Client: The target is a HEAT repeat domain-containing protein from Actinomycetes: MKPEDQRVILDLVAYPGSAPRGTPEEVLRHFGADDGRALGLELLRGAVAERDGDQVEMALIVTDRFGLSPASLEPLITLCSADWHHAHEGIVSALGALHSPAAVPALQYLADWVPEYLDYDDSRAMGVKAVWALRRTPGPEAEEALRGLLASGSGIVREAAAKGLRSRGVSESEGM

The starting antibody Fv, numbered sequentially along each chain, is: VH: EVQLQQSGPELVKPGASVKVSCKASGYTLTYGGLYWVKQNHGESLEWIAYIRIRYVEPFYNQKFQGKATVTLDKSSSTAFMHLNSLTSEDSAVYYCARGRHAIHFWGQGTLVTVSA VL: QAVVTQESALTTSPGETVTLTCRSSTGDDEDEIDYNWVQEKPDHLFSGLIGVFDGRFPGVPARFSGSLTGDKAVLTITGAQTEDEAIYFCALDTDNGEVFGGGTKLTVL

In silico complex, binder last:
Amino acid sequence: MKPEDQRVILDLVAYPGSAPRGTPEEVLRHFGADDGRALGLELLRGAVAERDGDQVEMALIVTDRFGLSPASLEPLITLCSADWHHAHEGIVSALGALHSPAAVPALQYLADWVPEYLDYDDSRAMGVKAVWALRRTPGPEAEEALRGLLASGSGIVREAAAKGLRSRGVSESEGM
Amino acid sequence: EVQLQQSGPELVKPGASVKVSCKASGYTLTYGGLYWVKQNHGESLEWIAYIRIRYVEPFYNQKFQGKATVTLDKSSSTAFMHLNSLTSEDSAVYYCARGRHAIHFWGQGTLVTVSA
Amino acid sequence: QAVVTQESALTTSPGETVTLTCRSSTGDDEDEIDYNWVQEKPDHLFSGLIGVFDGRFPGVPARFSGSLTGDKAVLTITGAQTEDEAIYFCALDTDNGEVFGGGTKLTVL
Repeated sequence: MKPEDQRVILDLVAYPGSAPRGTPEEVLRHFGADDGRALGLELLRGAVAERDGDQVEMALIVTDRFGLSPASLEPLITLCSADWHHAHEGIVSALGALHSPAAVPALQYLADWVPEYLDYDDSRAMGVKAVWALRRTPGPEAEEALRGLLASGSGIVREAAAKGLRSRGVSESEGM
Repeated sequence: EVQLQQSGPELVKPGASVKVSCKASGYTLTYGGLYWVKQNHGESLEWIAYIRIRYVEPFYNQKFQGKATVTLDKSSSTAFMHLNSLTSEDSAVYYCARGRHAIHFWGQGTLVTVSA
Repeated sequence: QAVVTQESALTTSPGETVTLTCRSSTGDDEDEIDYNWVQEKPDHLFSGLIGVFDGRFPGVPARFSGSLTGDKAVLTITGAQTEDEAIYFCALDTDNGEVFGGGTKLTVL
């Protein structure tokens, strides 16, 4: 991805203490796009095709601002286990936002995997985020994934999985 | 084992500048972020800046834009914060701290005293 | 910008269970829960206790636990000890940086 393309996308991000330097309309104009969801999907697919890790990050900024196309599930699943980018935590958030049972295997994998660049994080933030995404994903597949994570080698992941199962039980019984 | 060692206390006159260093040991500054935090006399904490280690990309609290400049030397595993145009309001303890979403390891603090 | 609110002071006794609370003015979205807890012991000795989504950092005593209840983050100390006398800050990781609460001074008598 060209530096000018990255800069236009990065201008959507509010830096601490500052308003964003750009607008969604400027991004759409720059790329000649009518639909920000379609743009985000194209950027994700292009990042996969080129193995462009920085473009994965840029695509996730665009999808966060404009929304996810359901078709984004396929490239997000491909990216979840790829080792050539540093955007796995953002992929967890995107997969969770789809609320799709089809994302469950990817979320379960990300819950129990520590890529090298995240090994410094003793809080296991990505793994815990993946467990919370599973908690909010409908269907029995997510519950089975959470039960499987009770056997995780990580105490933090095991504790998060247990909390997720309790919350789904409490939520289901509420209002009966 | 993981430690952040900060430079010693500074006693300076109004209008001067100081440079606070923060050296990491027990690991290499490769990924994650480094925070700079001010502790005021009333014991309140204010976030000053965050630097993404991979890109050496600083982000500043708007209140401290123009006051603070943060830099990182990956080869020495040392981060720096430069404070300019000091006034008595800048007298505080300053910390570096390591994390990405949560702050885990803190430096011991650097006392900066601006004395008229 | 977000405002993070904590109790200013609490008193407990050794062996008691004490809870500290933390609320943000801007929200409690469970998908983006970014509270973390930091301990300041005497002589400005800061250390992280609880990371995002209530993950306890390695080496932190098991008596410290984090949780989320409705619109607030809670730090629980089960069986408080005299060395737990400290100031406890809640911090919220936002897109606009870290926002600290005012800190809770815990006295253990």

Consultant: All structures and binding effects discussed here are model predictions, and none is an experimental finding.

Client: The first variant pairs VH R98Y with VL R56H. VH Arg98, in CDR-H3, rests against target Tyr120, while VL Arg56, in CDR-L2, grazes target Ile156. How does it fare?

Consultant: It scores below the starting design, which remains our template. The model finds no reliable placement for it, so there are no new contacts to read. Both changes trade a flexible cation for a ring, and either could be responsible.

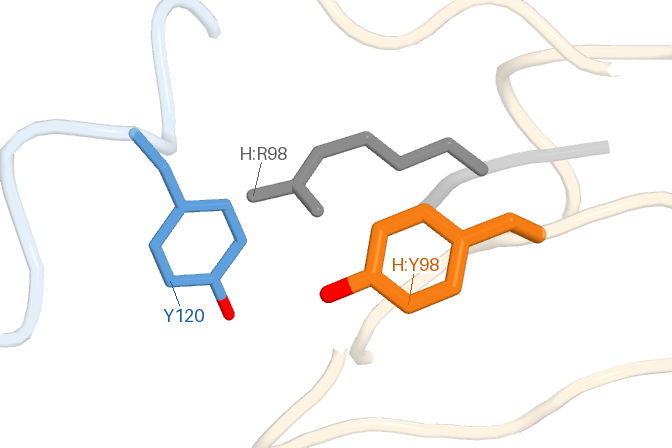
VH R98Y beside target Tyr120, with the old side chain in gray, the new one in orange and target residues in blue. These views use one predicted model apiece and draw its polar contacts as dashes; the description keeps to bonds found in a majority of the models.

Client: What about VH R98K and VL R56K, together with VH R100E? VH Arg100 lies against target Leu118 and Tyr120.

Consultant: The combination is predicted to be neutral, so the template stays. The pose shifts, and VH Glu100 hydrogen-bonds to target Tyr120 but sits near the like-charged Glu89. The lysines make only glancing contact, and gains and losses elsewhere may cancel.

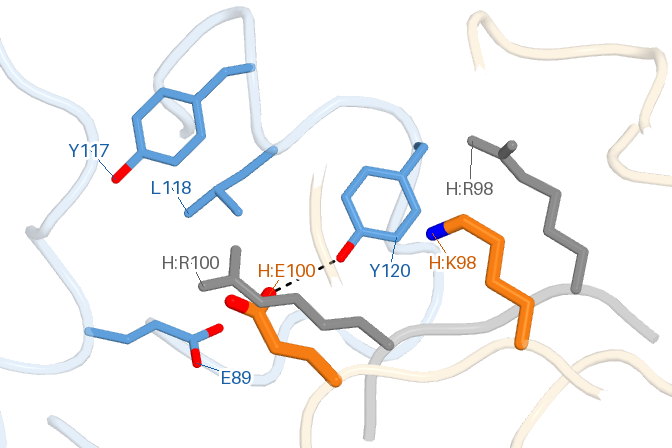
VH R100E and R98K with target Glu89, Tyr117, Leu118 and Tyr120.

Client: VH Tyr31, in CDR-H1, nestles against target His86, Tyr117 and Tyr120. What does Y31L do?

Consultant: It is predicted to be deleterious and is dropped. No dependable pose emerges. Branched leucine may fit these rings poorly in the starting arrangement, but there are no contacts to confirm that.

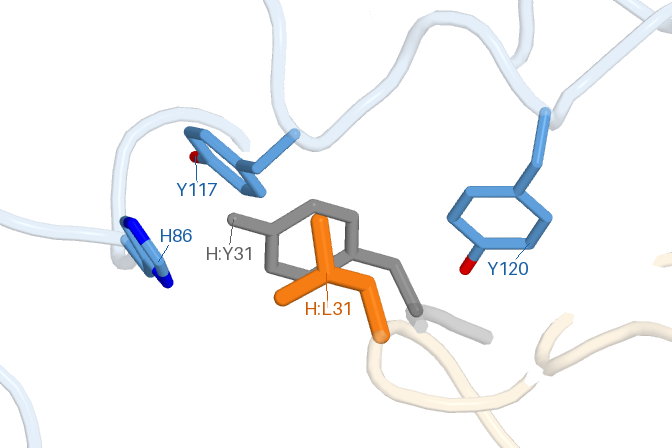
VH Y31L with target His86, Tyr117 and Tyr120.

Client: Consider VH G32W, VH R54T and VL P58Y. VH Gly32 skims target Tyr120, VH Arg54 touches and hydrogen-bonds to target His86, and VL Pro58 meets target Asp122.

Consultant: This is expected to be a weaker binder, and the template stands. Again the complex is uncertain. Replacing glycine or proline can reshape a loop, and threonine lacks arginine's reach, but the causes cannot be separated.

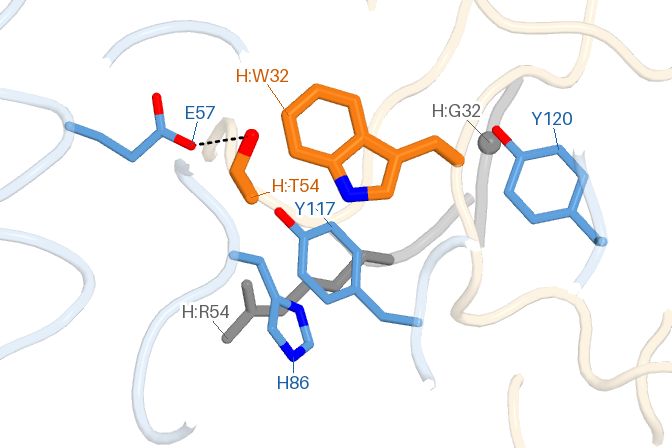
VH G32W and R54T with target Glu57, His86, Tyr117 and Tyr120.

Client: And VH R54K, at that His86 contact, with VL I33D? VL Ile33, in CDR-L1, leans on target Trp132.

Consultant: It scores about level with the template and is not adopted. VH Lys54 forms a salt bridge with target Glu57, while VL Asp33 has no lasting partner. The new ion pair may offset the lost contacts.

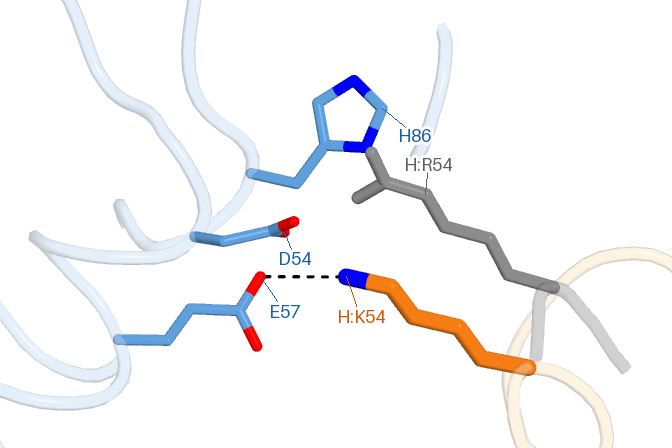
VH R54K with target Asp54, Glu57 and His86.

Client: VH Tyr55, in CDR-H2, only brushes target Glu57. What happens with Y55W?

Consultant: The change is predicted to be neutral, leaving the template as it is. The larger ring settles against target Glu57, and VH Arg54 pairs with target Asp54 and Glu57, but VH Arg100 leaves target Tyr120. These shifts apparently balance.

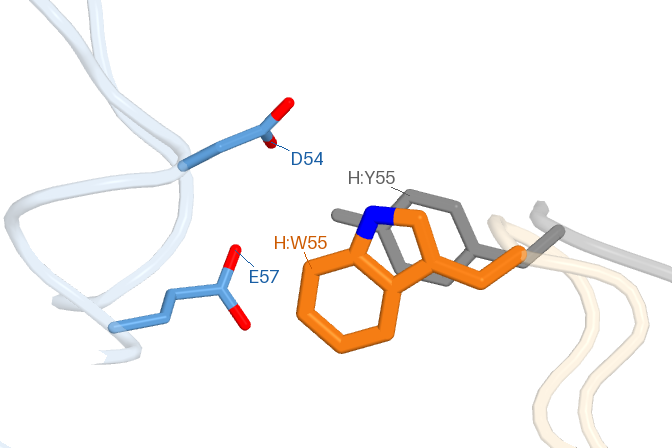
VH Y55W with target Asp54 and Glu57.

Client: In the same loop, VH Glu57 makes glancing contact with target Tyr15. How about E57L?

Consultant: It is computed to be strongly favorable and becomes the template. The pose shifts, with VH Leu57 against target Val13. VH Trp47 and Tyr50 now meet target Tyr15, and VH Tyr31 hydrogen-bonds to target His86, although some contacts with target Pro16 and Tyr120 go. Burying a carboxylate is costly, so leucine probably lets this loop settle onto a nonpolar patch that glutamate suits poorly.

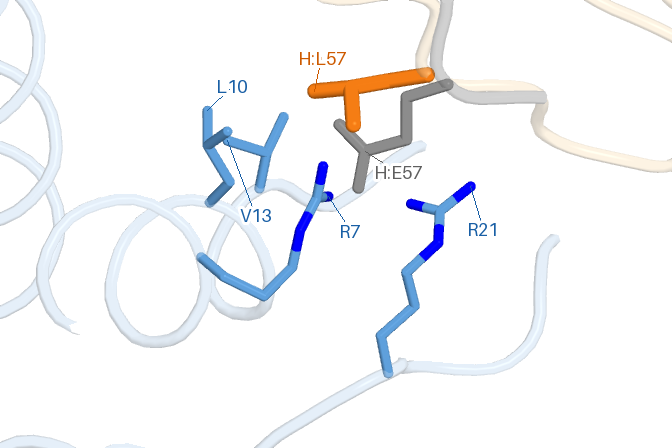
VH E57L, with the old binder laid onto the new pose, near target Arg7, Leu10, Val13 and Arg21.

Client: On that template, take VH Y55W, VH R100I and VL F53Y. VH Tyr55 now touches target Leu10, Glu57 and Met58, and hydrogen-bonds to Asp54 and Glu57. VH Arg100 pairs with target Glu89, and VL Phe53 covers target Val128, Lys129 and Trp132.

Consultant: This variant is more likely to bind, by the model, and all three changes enter the template. VH Trp55 spreads over the same target residues and keeps the hydrogen bond to Glu57. VH Ile100 gives up the salt bridge to lie against target Tyr120 and Asp121. VL Tyr53 retains its neighbors and adds a hydrogen bond, involving backbone, with target Trp132. Closer packing is a plausible reason, but no single change can take the credit: Y55W alone is neutral in the earlier pose.

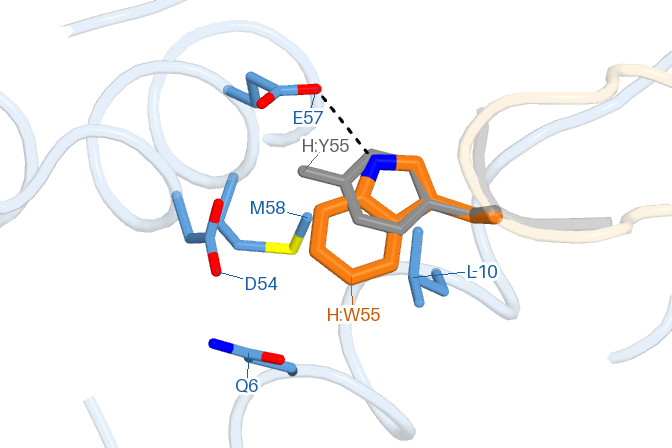
VH Y55W with target Gln6, Leu10, Asp54, Glu57 and Met58.

Client: VH Phe59, in CDR-H2, lies along target Val13, Ala14, Tyr15, Ser18 and Arg21. What does F59D do?

Consultant: It scores far below the template and is discarded. VH Asp59 gains a salt bridge with target Arg21 and a hydrogen bond to the Tyr15 backbone, but loses Val13. Those polar bonds probably cannot repay the cost of desolvating a charge and removing a broad hydrophobic ring.

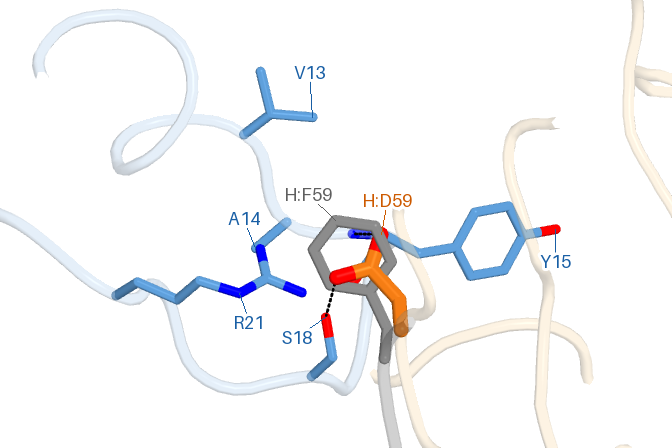
VH F59D with target Val13, Ala14, Tyr15, Ser18 and Arg21.

Client: What of VH Y31A? The tyrosine still sits among target His86, Tyr117 and Tyr120, with a hydrogen bond to His86.

Consultant: It is predicted to be neutral, and the tyrosine stays. VH Ala31 hardly reaches target Tyr120, so the ring looks dispensable here. The contacts do not explain the contrast with Y31L, though this template may be better anchored elsewhere.

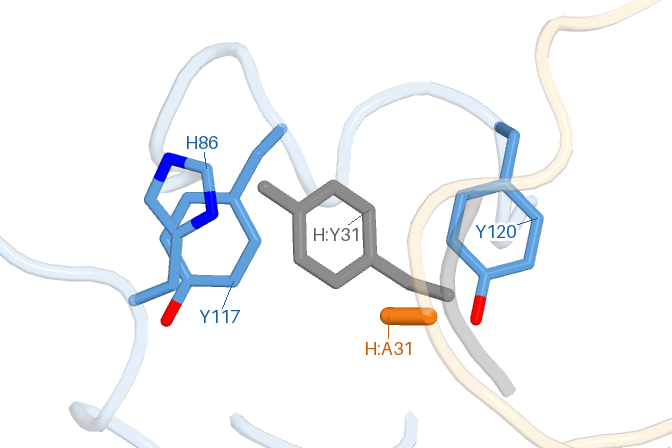
VH Y31A with target His86, Tyr117 and Tyr120.

Client: Suppose that tyrosine gets VH Y31K, alongside VL E32D and N96L. VL Glu32 touches and forms a salt bridge with target Arg136, and VL Asn96, in CDR-L3, grazes target Pro16 and Gly17.

Consultant: The set is computed to be unfavorable and is not kept. VH Lys31 hydrogen-bonds to the target's His86 backbone and touches Tyr117, but not Tyr120. The shorter VL Asp32 loses the salt bridge, and VL Leu96 stays marginal. The lost contacts may add up, though no one change is singled out.

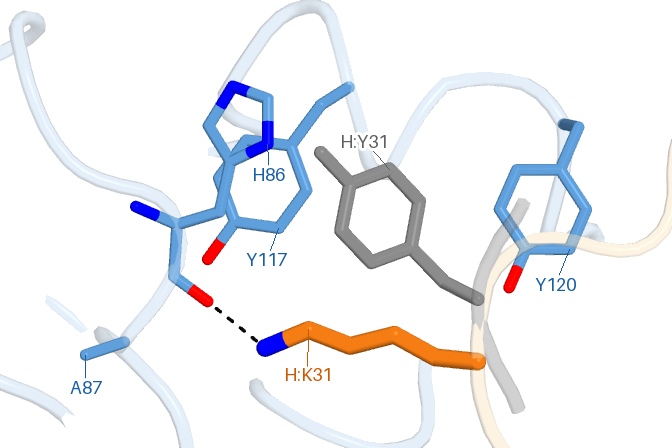
VH Y31K with target His86, Ala87, Tyr117 and Tyr120.

Client: And VL N96L with VH F105R instead? VH Phe105, in CDR-H3, just reaches target Asp122.

Consultant: It scores on a par with the template, which is retained. VH Arg105 pairs with target Asp122, while VL Leu96 still only skims target Pro16 and Gly17. A salt bridge at the edge may gain little over contact with water.

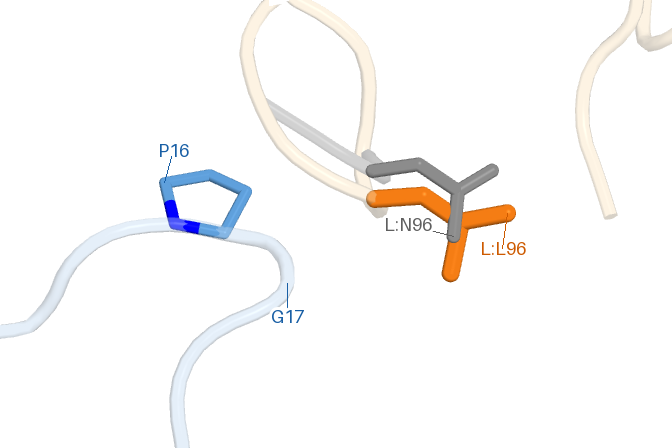
VL N96L with target Pro16 and Gly17.

Client: Neither VL Gly55, in CDR-L2, nor VL Asp93, in CDR-L3, has a consistent target partner. What about G55I with D93Q?

Consultant: The pair is predicted to be beneficial, and both join the template. VL Ile55 reaches target Val128, VL Gln93 rests on target Pro16, and VL Glu98 gains a hydrogen bond to target Tyr15. Uncharged side chains meeting nonpolar surface probably help, though their shares are unknown.

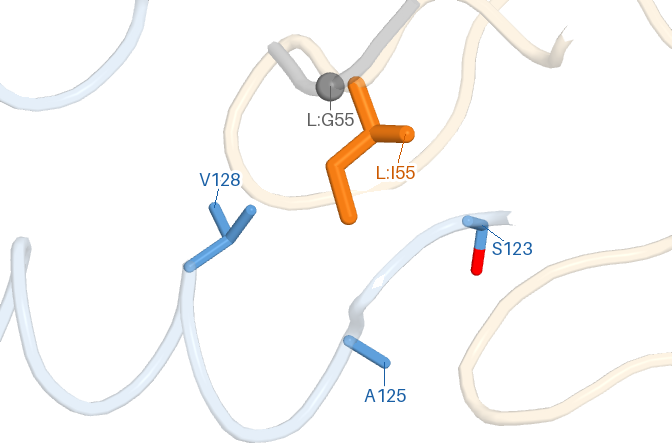
VL G55I with target Ser123, Ala125 and Val128.

Client: Now VH Y31R with VL D95K. VH Tyr31 has the same ring neighbors, and VL Asp95 makes a backbone-to-backbone hydrogen bond with target Gly17.

Consultant: The model expects neither a stronger nor a weaker binder, so nothing carries forward. VH Arg31 pairs with target Glu57 and bonds to the His86 backbone, while CDR-L3 loses backbone bonds to target Pro16 and Gly17. The effects may cancel.

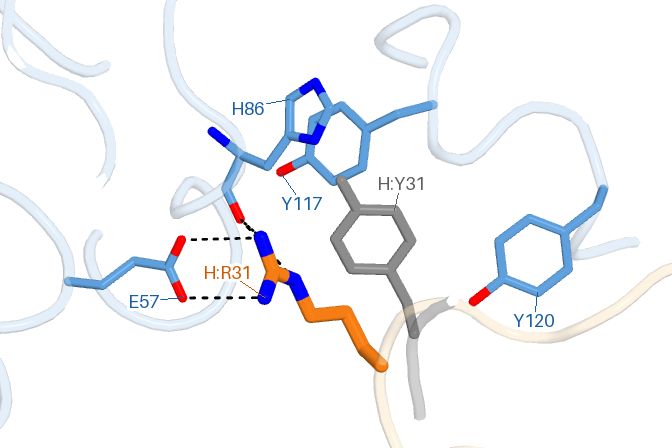
VH Y31R with target Glu57, His86, Tyr117 and Tyr120.

Client: What does VL D95K do alone to that Gly17 contact?

Consultant: It is computed to be neutral, and the template is unchanged. VL Lys95 keeps the backbone bond, and VL Gln93 replaces VL Glu98 in bonding to target Tyr15. Side-chain charge seems to matter little here.

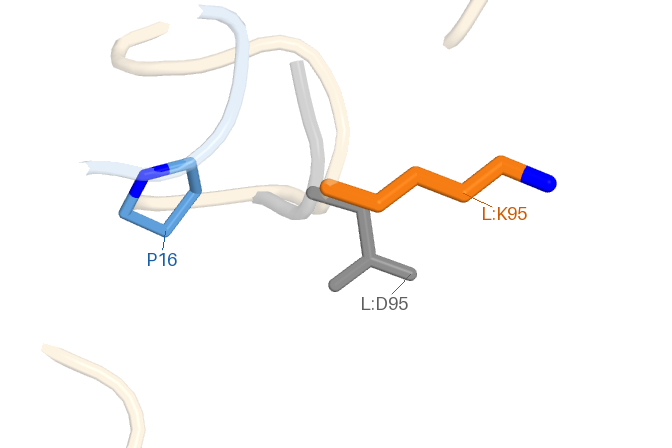
VL D95K near target Pro16.

Client: How about VL I33D with N96E? VL Ile33 now has no regular target contact, and VL Asn96 still brushes target Pro16 and Gly17.

Consultant: The variant scores much like the template and is set aside. Neither acid finds a firm partner. VL salt bridges to target Arg136 and Lys163 disappear, while VL Ile55 gains target Ala160, so those ion pairs may not be essential.

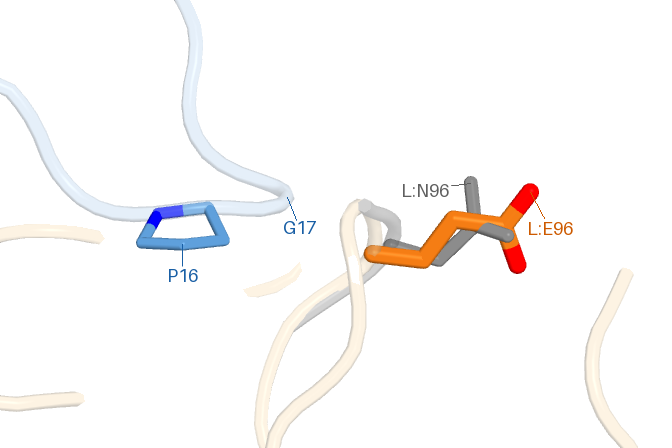
VL N96E with target Pro16 and Gly17.

Client: Take VH R52M with VL D95K and G97S. VH Arg52 lies against target Val13, while VL Asp95 and Gly97 bond backbone to backbone with target Gly17 and Pro16, respectively.

Consultant: This is predicted to be neutral, so the template holds. All three new residues make only light contact, but VL Asn96 takes up a backbone bond to target Gly17, and VL Gln93 bonds to target Tyr15. CDR-L3 seems able to rearrange and compensate.

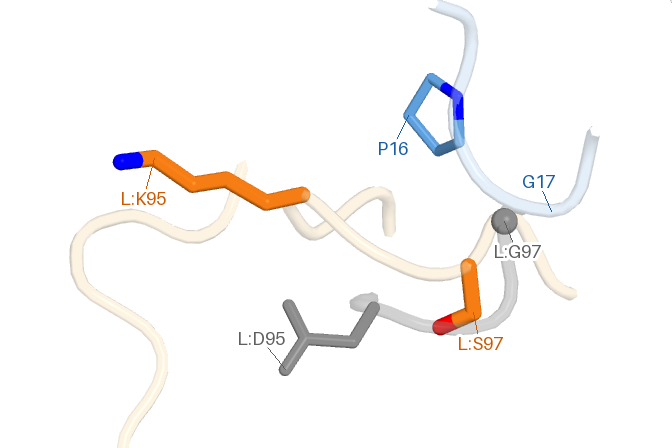
VL G97S and D95K with target Pro16 and Gly17.

Client: Which design comes out best overall?

Consultant: The one carrying VH Y55W, E57L and R100I with VL F53Y, G55I and D93Q. It scores far above the start, and its predicted interface is confident. Its sequence is: VH: EVQLQQSGPELVKPGASVKVSCKASGYTLTYGGLYWVKQNHGESLEWIAYIRIRWVLPFYNQKFQGKATVTLDKSSSTAFMHLNSLTSEDSAVYYCARGIHAIHFWGQGTLVTVSA VL: QAVVTQESALTTSPGETVTLTCRSSTGDDEDEIDYNWVQEKPDHLFSGLIGVYDIRFPGVPARFSGSLTGDKAVLTITGAQTEDEAIYFCALQTDNGEVFGGGTKLTVL

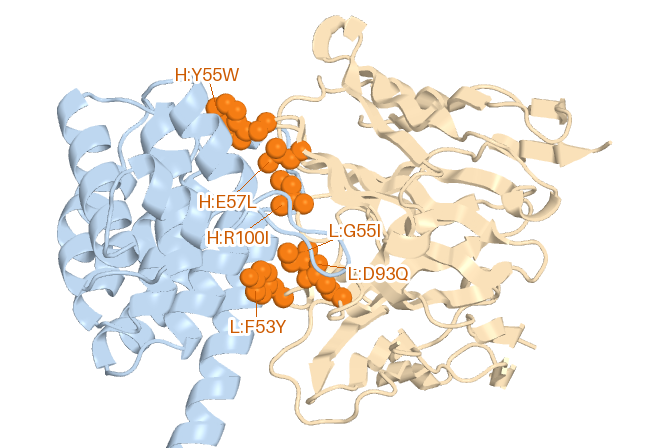
The whole final complex, with the target in pale blue, the binder in pale orange and side chains that differ from the start as orange spheres.

Client: So what does this target want from a binder?

Consultant: Above all, the predictions favor hydrophobic cover for the target's Val13 to Tyr15 stretch: leucine at VH 57 and phenylalanine at VH 59, flanked by VH Trp47 and Tyr50. Beside that, they favor a large aromatic at VH 55 over target Leu10 and Met58, with a cation at VH 54 facing target Asp54 and Glu57.

As parts of combinations, they also favor isoleucine at VH 100 against target Tyr120, tyrosine at VL 53 and isoleucine at VL 55 around target Val128, and glutamine at VL 93 on target Pro16. VL 95 and 96 appear tolerant, as does VH 31 in the later pose.

The clearest thing to avoid is an acid at VH 57 or 59, even one that makes a salt bridge. Replacing VH Arg98 and VL Arg56 together with rings is also disfavored, and extra salt bridges at the edge bring no predicted gain.